# Shaping a minibinder for a putative pre-16S rRNA nuclease

The target was the putative pre-16S rRNA nuclease of Xanthomonas campestris pv. campestris.

Target sequence: MPEAGAIRPDATVLGFDVGSRRIGVAVGTALGAGARAVAVINVHANGPDWVALDRVHKEWRPAGLVVGDPLTLDDKDQPARKRAHAFARELRERYALPVVLIDERSSSVEAAQRFARERADGRKRRRDADTLDAMAAAVIVERWLSAPEQATLLP

Starting binder sequence: QNFLGPPFKSREQRRAFVEAMSIFLSFLRNGLKSPSELPFPPGYPPEQRRILEEAAREYLENPDLSPVEAFFRMIERFREYLRSQ

Predicted starting complex, target first:
């Protein structure tokens, strides 16, 4: 990473898939070991579970943070984008690390609600959804690794 | 677990794999009901499109196949495709 405030090529990073109720978390390195899903953090009415996220941060000691920036073809005002950007600002404030945003295919709240209604086994559905959320964070890290020039440094 | 497996032959292959994962995860996470609903970007390569559509059809036609299992089956199909390139 040649620019000031950029994430170094050998850095360990955490990546995040920001949802309204859950945040998927993955870890990866810019040197090509790949990304790995590591956690799902609950989001409550008063915000993300920062205690749980602090534990992940302490364990992995990242040098940079990658947040998925959900975009649609219409590129209209989106609650998902606002949540992702607000979370990215909170990360920068809390950990004082470089934060970059990278474009991702977003999931919609309406579709997620339909998914929940159509499953019979709530416990099995919840475990699968957690796994998919963490895997989505891993894909976000992989997207950044494959095209770091597409990331935007959060000022 | 490393989603990518062995190193890809090129950066383009790595990007293609990441894009395929993004598309299929979105399909699974949104509970979409037809392969035609896969969120392909404009100009997505036809051969890669067919791979994802086949994986989606397999998932939709097999009620016992979990979303996580379907995702890893798609990954295997896409890895095989990339190896043949």
């Amino acid at each position: 990473m040649p620019e000031a405030g950029a994430i170094r090529p050998d850095a360990t990073v955490l990546g995040f898939d920001v949802g309204s109720r859950r945040i998927g978390v993955a870890v990866g390195t810019a040197l090509g070991a790949g990304a790995r899903a590591v956690a799902v953090i609950n989001v409550h009415a008063n915000g993300p579970d920062w205690v749980a996220l602090d534990r992940v941060h302490k364990e992995w000691r990242p040098a940079g943070l990658v947040v998925g920036d959900p975009l649609t073809l219409d590129d209209k005002d989106q609650p998902a984008r606002k949540r992702a950007h607000a979370f990215a600002r909170e990360l920068r404030e809390r950990y004082a690390l470089p934060v970059v945003l990278i474009d991702e295919r977003s999931s919609s709240v309406e579709a997620a609600q339909r998914f929940a209604r159509e499953r019979a086994d709530g416990r099995k559905r919840r475990r699968d959804a957690d796994t998919l959320d963490a895997m989505a964070a891993a894909v976000i890290v992989e997207r950044w690794l494959s095209a770091p020039e597409q990331a935007t440094l959060l000022p | 677990q490393n989603f990518l497996g062995p190193p890809f032959k090129s950066r383009e292959q790595r990007r293609a794999f990441v894009e395929a994962m993004s598309i299929f995860l979105s399909f699974l996470r949104n509970g979409l009901k037809s392969p035609s609903e896969l969120p392909f970007p404009p100009g997505y390569p036809p051969e890669q499109r067919r791979i994802l559509e086949e994986a989606a059809r397999e998932y939709l036609e097999n009620p016992d196949l979990s979303p996580v299992e379907a995702f890893f089956r798609m990954i295997e199909r896409f890895r095989e495709y990339l190896r043949s390139q």

All structures and outcomes described here were computed, and none was measured.

## Round 1: L4H, R11V, P67W

Compared with the starting design, our first template, L4H with R11V and P67W gave far worse predicted binding. In the template, Leu4 had rested on target Glu142, Pro67 had met target Leu132, and Arg11 had held the target's Ser146 backbone and Glu149. The variant could not be placed reliably. Valine cannot form Arg11's salt bridge, a plausible cost, though any of the swaps could have been responsible.

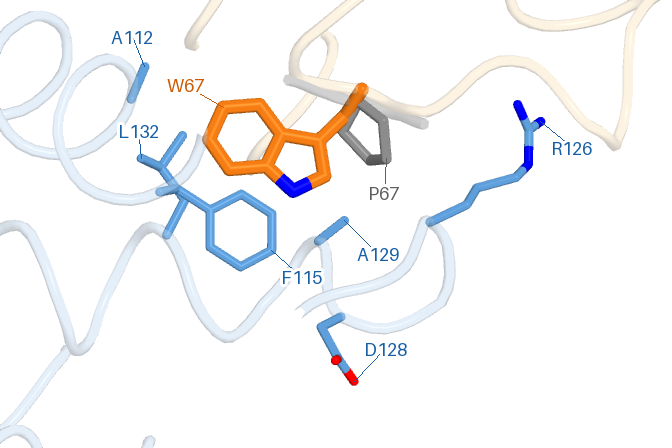
P67W near target Arg126, Asp128 and Leu132, with the old binder laid onto the new pose, the old side chain gray, the new one orange and target residues blue. The close-ups each come from a single predicted structure, whose polar contacts are dashed; the text goes by what most predictions agree on, which may be fewer bonds.

## Round 2: L4N

Predicted binding strength for the L4N variant was higher than for the template. In the binder's opening loop, Leu4 had leaned on target Glu142, whereas Asn4 only grazed target Gly34. Meanwhile binder Phe3 gained contact with target Val139. Perhaps removing leucine from beside a charged side chain let its neighbor settle onto hydrophobic surface. This variant became the template.

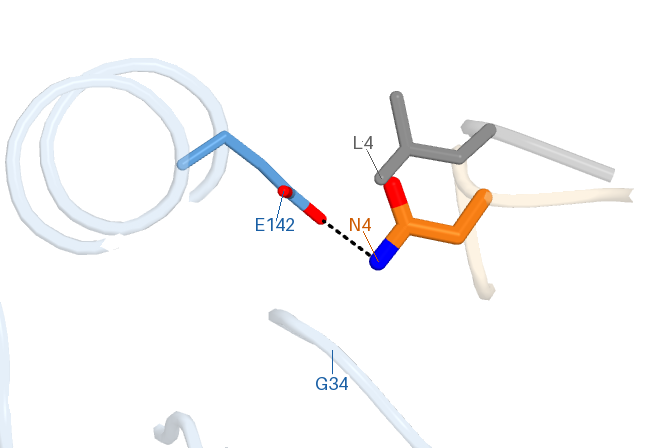
L4N with target Gly34 and Glu142.

## Round 3: V18H, S22D

When V18H and S22D went into the binder's first helix, predicted affinity fell sharply. Val18 had lain against target Glu142 and Arg143, and His18 kept only the latter. Asp22 replaced serine's hydrogen bond to target Arg143 with a salt bridge and reached target Arg105 and Gln113. However, the binder shifted, taking its Phe3 off target Ala138 and Val139. The new polar contacts apparently could not repay that disruption.

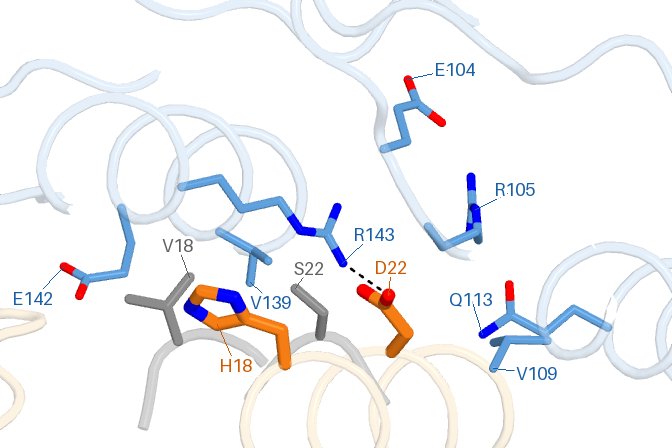
S22D and V18H among target Arg105, Gln113, Glu142 and Arg143.

## Round 4: P39V

If P39V were made, the prediction ran, binding would be slightly compromised. Binder loop residue Pro39 had skimmed target Arg105, while valine nestled against target Val109, Ala112 and Gln113. The binder moved, and its Arg15 let go of target Ser146 and Glu149. A local hydrophobic gain seemed to carry a cost elsewhere, and proline stayed.

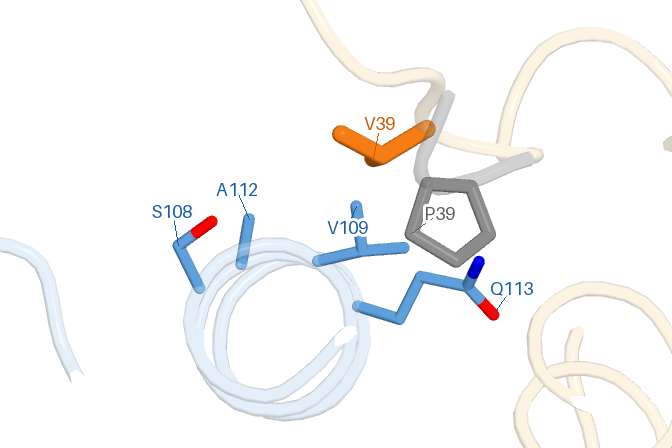
P39V beside target Val109, Ala112 and Gln113.

## Round 5: R14F, P67N

Placed in the template, R14F and P67N appeared strongly unfavorable to modelled binding. In the binder's first helix, Arg14 had paired with target Glu142 and touched target Leu145 and Ser146; phenylalanine retained only Ser146. In its third helix, Asn67 kept proline's contact with target Leu132 and added target Asp128. Losing the charge pair or proline's rigidity may have mattered, but the two were not separated.

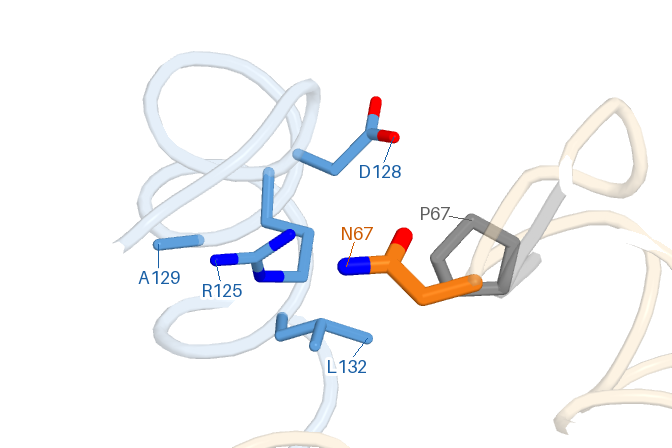
P67N near target Asp128 and Leu132.

## Round 6: F3Y, Y44F, F72L

With F3Y, Y44F and F72L, the binder's computed affinity fell. Phe3 had covered target Ala138, Val139 and Glu142, but Tyr3 left that patch and made a backbone hydrogen bond with target Ala33 as the binder shifted. Its hydroxyl may have suited the largely nonpolar patch poorly. In the binder's third helix, Leu72 only brushed target Met135, where phenylalanine had sat firmly. Binder loop position 44 made no lasting contact either way.

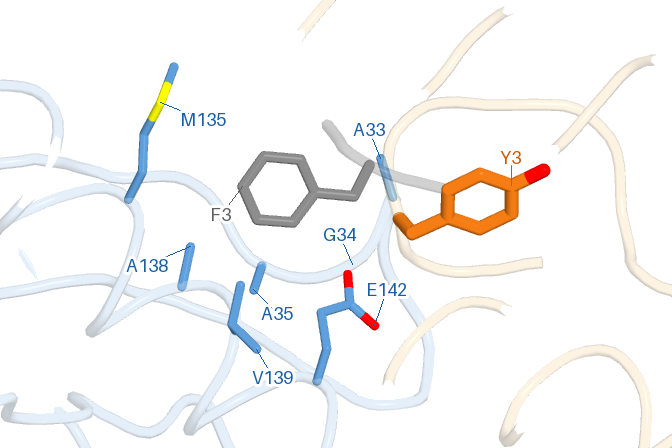
F3Y with target Ala33, Ala138, Val139 and Glu142.

## Round 7: F3L, S26A, G31P

Against the template, F3L with S26A and G31P gave slightly better predicted binding. Leu3 preserved the contacts with target Ala138, Val139 and Glu142 and added a backbone hydrogen bond with target Ala35. A smaller hydrophobic residue may have let the loop satisfy both surfaces, although no swap was isolated. Binder helix position 26 still had no stable partner, and loop position 31 traded faint contacts with target Arg119 and Ala120 for equally faint ones with Arg123 and Lys124. All three swaps entered the template.

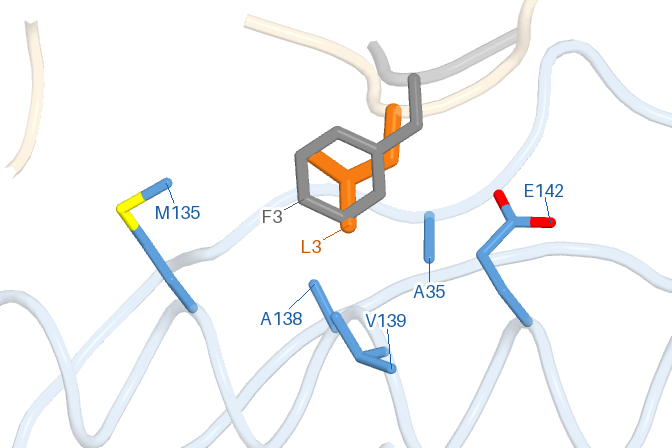
F3L with target Ala35, Ala138, Val139 and Glu142.

## Round 8: L3Y, G43D, P63E

Modelled binding strength for the L3Y, G43D and P63E variant was far below the template's. Tyr3 lay on target Met135 and Ala138, giving up leucine's hold on target Ala35, Val139 and Glu142. Of the binder's new loop acids, Asp43 found no consistent partner and Glu63 scarcely reached target Lys124. Tyrosine again looked ill suited to position 3, though again it came with other swaps.

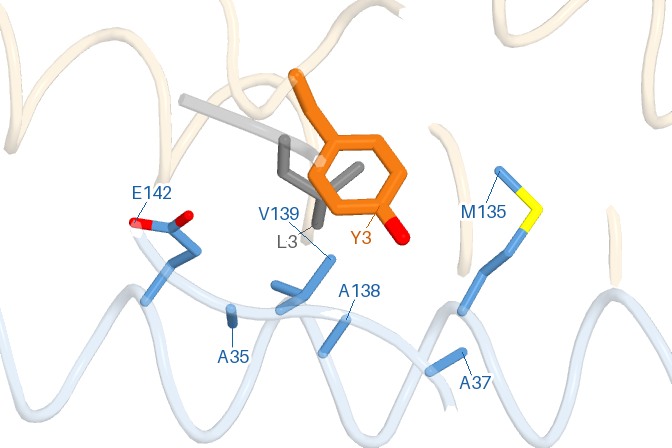
L3Y near target Ala35, Met135, Ala138 and Val139.

## Round 9: N2E

Putting N2E into the binder lowered its predicted affinity. In the opening loop, Asn2 had only skirted target Ala33, Ala35 and Arg36. Glu2 hydrogen-bonded to the target's Ala33 backbone and pressed against both that residue and Arg36. These closer contacts did not explain the decline, and asparagine stayed.

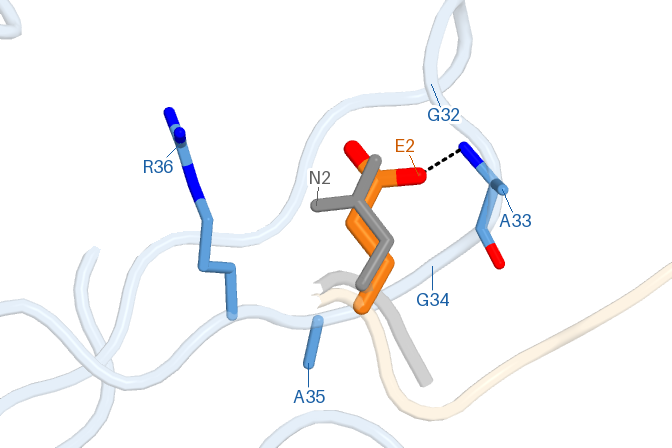
N2E beside target Ala33, Ala35 and Arg36.

## Round 10: R29L, N30F, V68H

Were R29L, N30F and V68H made, binding would be expected to suffer badly. Arg29, ending the binder's first helix, had formed salt bridges with target Asp17 and Asp133. Leucine lost these, kept target Leu132 and met target Arg125 and Arg126. Phe30 spread over target Ala116, Arg117 and Ala120, where asparagine had hardly engaged, while binder position 68 remained marginal. The binder also shifted, pulling its Leu3 off target Ala138 and Val139, so the damage may have lain partly far from the swaps.

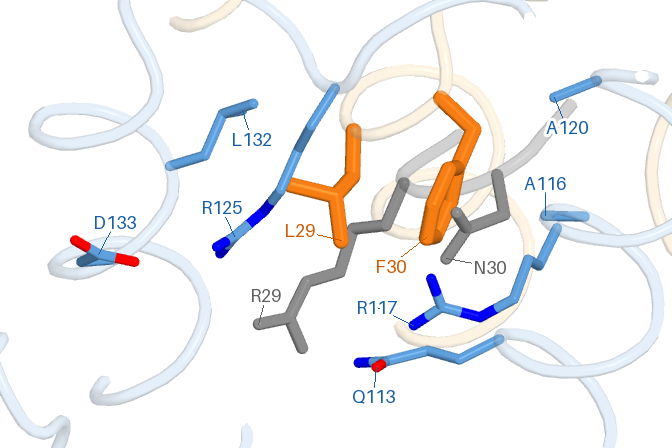
R29L and N30F among target Ala116, Arg125, Leu132 and Asp133.

## Round 11: G5N, L32G

In the template, the loop swaps G5N and L32G seemed favorable to predicted binding. Gly5 had lacked a regular partner, whereas Asn5 rested on target Ala33, and binder Asn2 now hydrogen-bonded to that residue's backbone. Binder position 32 went from grazing target Arg123 to grazing target Arg119. A better seated opening loop, extra flexibility after the first helix, or both could account for the gain. Both swaps were carried forward.

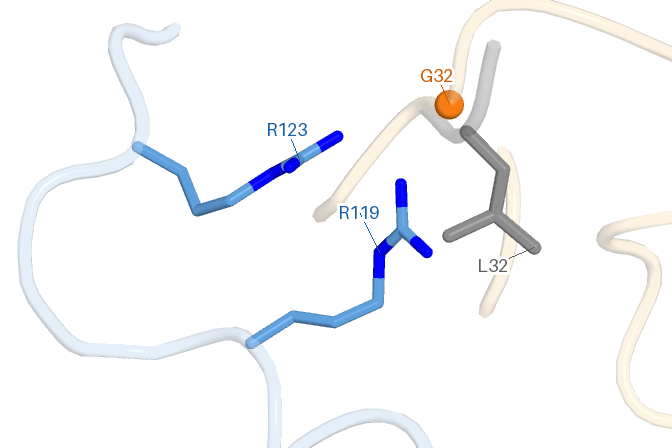
L32G near target Arg119 and Arg123, with the old binder laid onto the new pose.

## Round 12: R11E, S66D

With R11E and S66D, computed affinity for the target dropped steeply. Reversing the charge at binder position 11 removed the salt bridge to target Glu149 and the hydrogen bond to the target's Ser146 backbone. In a binder loop, Asp66 paired with target Lys124 but sat close to target Asp128, which serine had merely brushed. Both swaps put acids where the target was acidic, so repulsion was a reasonable suspect.

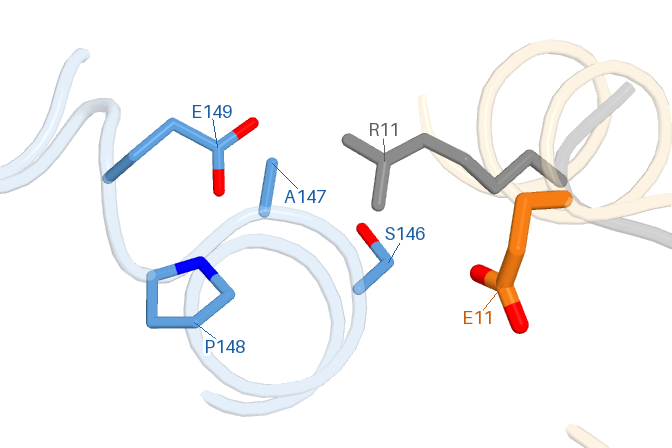
R11E with target Ser146 and Glu149.

## Round 13: N2E, R29K, G32L

Relative to the template, N2E with R29K and G32L came out far worse in predicted binding. Lys29 preserved arginine's salt bridges to target Asp17 and Asp133 but exchanged target Arg125 for Ala111. The restored Leu32 met target Arg114, and Glu2 lost asparagine's hydrogen bond to target Ala33. As the binder moved, its Leu3 also lost the bond to target Ala35. N2E had already hurt alone and may have contributed here.

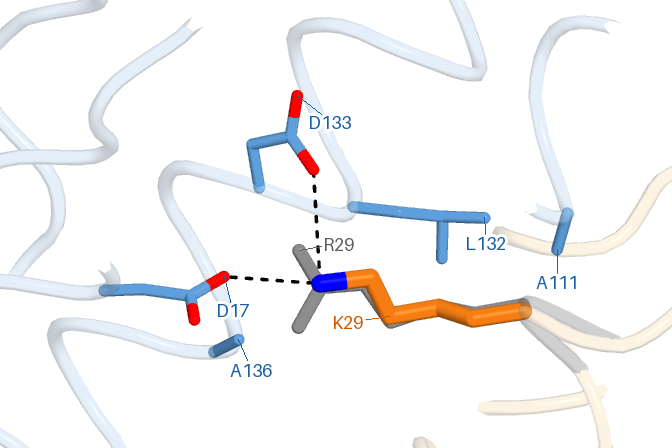
R29K near target Asp17, Ala111 and Asp133, with the old binder laid onto the new pose.

## Round 14: R11Y, F71K

Expected binding strength for the R11Y and F71K variant was much lower than for the template. No dependable arrangement of the complex emerged, leaving only the old contacts to reason from. Tyrosine could not reproduce Arg11's charge pair with target Glu149, and lysine put a charge where Phe71, in the binder's third helix, had met the target's hydrophobic Met135. Either could have been costly.

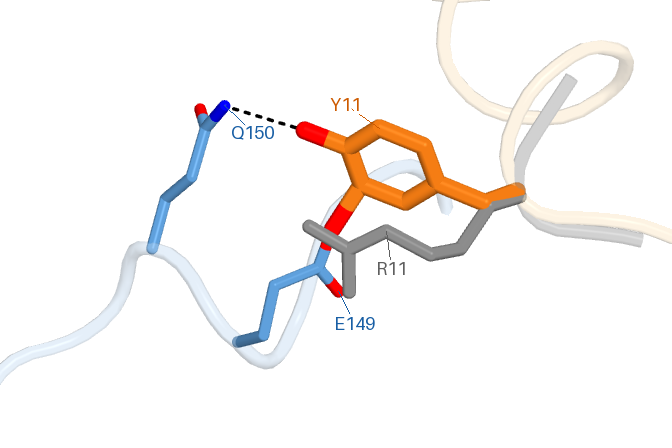
R11Y near target Glu149 and Gln150, with the old binder laid onto the new pose.

## Round 15: R15Y, N30Y, P63W

When the binder received R15Y, N30Y and P63W, its modelled affinity declined. Tyr15 reached target Ser146 and Ala147, where arginine had made no persistent contact. Tyr30 left asparagine's partner, target Arg119, for target Ala112, Gln113 and Ala116, and Trp63 firmed up a faint contact with target Arg126. Every ring found a surface, but binder Glu19 lost its hydrogen bonds to target Ser106 and Ser108, which may have helped outweigh those gains.

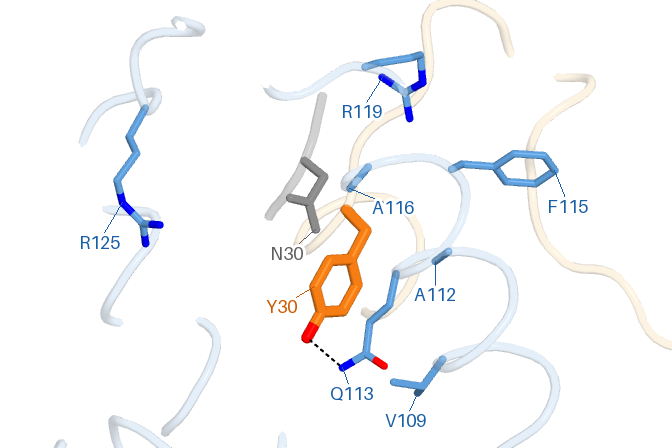
N30Y among target Ala112, Gln113, Ala116 and Arg119.

## Round 16: L3N, P31Y

If L3N and P31Y were introduced, binding was predicted to be severely weakened. Asn3 abandoned leucine's patch on the target helix and lay along target Ala33, Gly34 and Ala35, consistent with that patch preferring a nonpolar partner. Tyr31 engaged target Arg125 in place of the hydrogen bonds from proline's backbone to target Arg119 and Arg123. Both binder loops changed partners, so neither swap could be blamed alone.

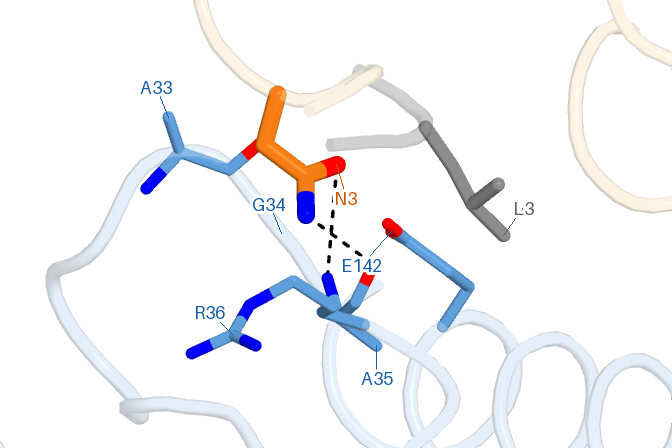
L3N beside target Ala33, Gly34 and Ala35, with the old binder laid onto the new pose.

## Round 17: R14N, R29F, F72L

Together, R14N, R29F and F72L seemed roughly inconsequential for computed binding. Phe29 gave up the salt bridges but lay broadly across target Gln113, Ala116, Arg117, Leu132 and Asp133, suggesting that wide surface contact could stand in for charge pairing. Binder position 14 only skimmed target Ser146 before and after, and Leu72 lost phenylalanine's contact with target Met135. Gains and losses may have cancelled. The template was kept.

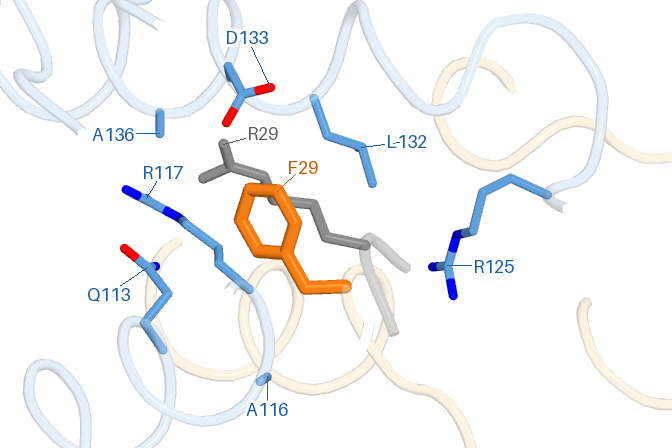
R29F among target Gln113, Ala116, Leu132 and Asp133.

## Round 18: N4Y, E19K, L25Y

With N4Y, E19K and L25Y, predicted affinity fell a long way, and the binder's position became uncertain. Asn4 had been peripheral, but in the first helix Glu19 had bonded to target Ser106, Ser108 and Arg143, and Leu25 had fitted against target Leu132, Met135 and Ala136. Lysine might have repelled the arginine, and tyrosine might have crowded the hydrophobic site.

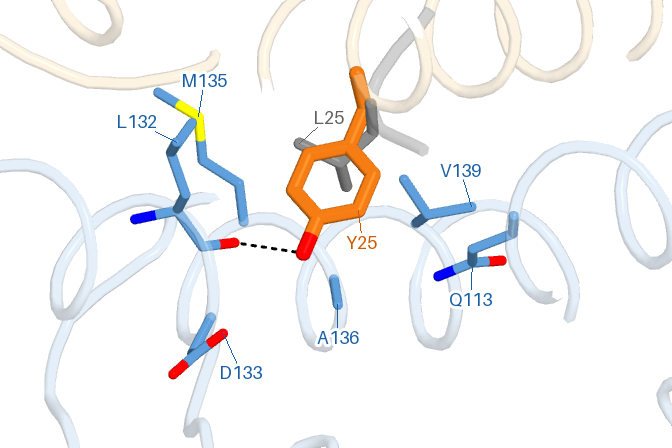
L25Y with target Leu132, Met135 and Ala136.

## What the target wanted from a binder

The best design was the template from round 11, carrying F3L, L4N, G5N, S26A, G31P and L32G. Its predicted binding was far better than the starting design's, and its interface was modelled with confidence.

Final binder sequence: QNLNNPPFKSREQRRAFVEAMSIFLAFLRNPGKSPSELPFPPGYPPEQRRILEEAAREYLENPDLSPVEAFFRMIERFREYLRSQ

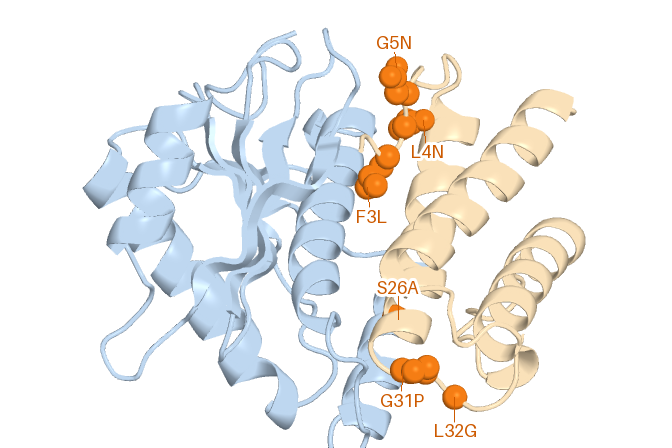
The whole final complex, with the target pale blue, the binder pale orange and side chains that differ from the start as orange spheres.

The predictions favored a hydrophobic center, with binder Met21, Leu25, Leu28, Phe71 and Phe72 covering the target helix that bears Leu132, Met135 and Val139. In the binder's opening loop, they favored leucine at position 3, reaching target Ala138 and Val139 while its backbone bonded to target Ala35, with asparagines at positions 2, 4 and 5. Of those loop preferences, only positions 2 and 4 were tested by single swaps.

Around this center, the favored design matched charges: binder Arg11 with target Glu149, binder Glu19 with target Arg143, and binder Arg29 with target Asp17 and Asp133, although phenylalanine at position 29 was tolerated in one combination. The binder's compact Val18 and Ser22 sat against target Arg143, and its Pro31, followed by glycine, offered backbone to target Arg119 and Arg123.

The predictions disfavored glutamate at binder position 2, along with combinations that put tyrosine or asparagine at position 3, replaced Arg11, or brought charge or bulk into the hydrophobic center. Added local contacts often failed to help when established ones were lost elsewhere.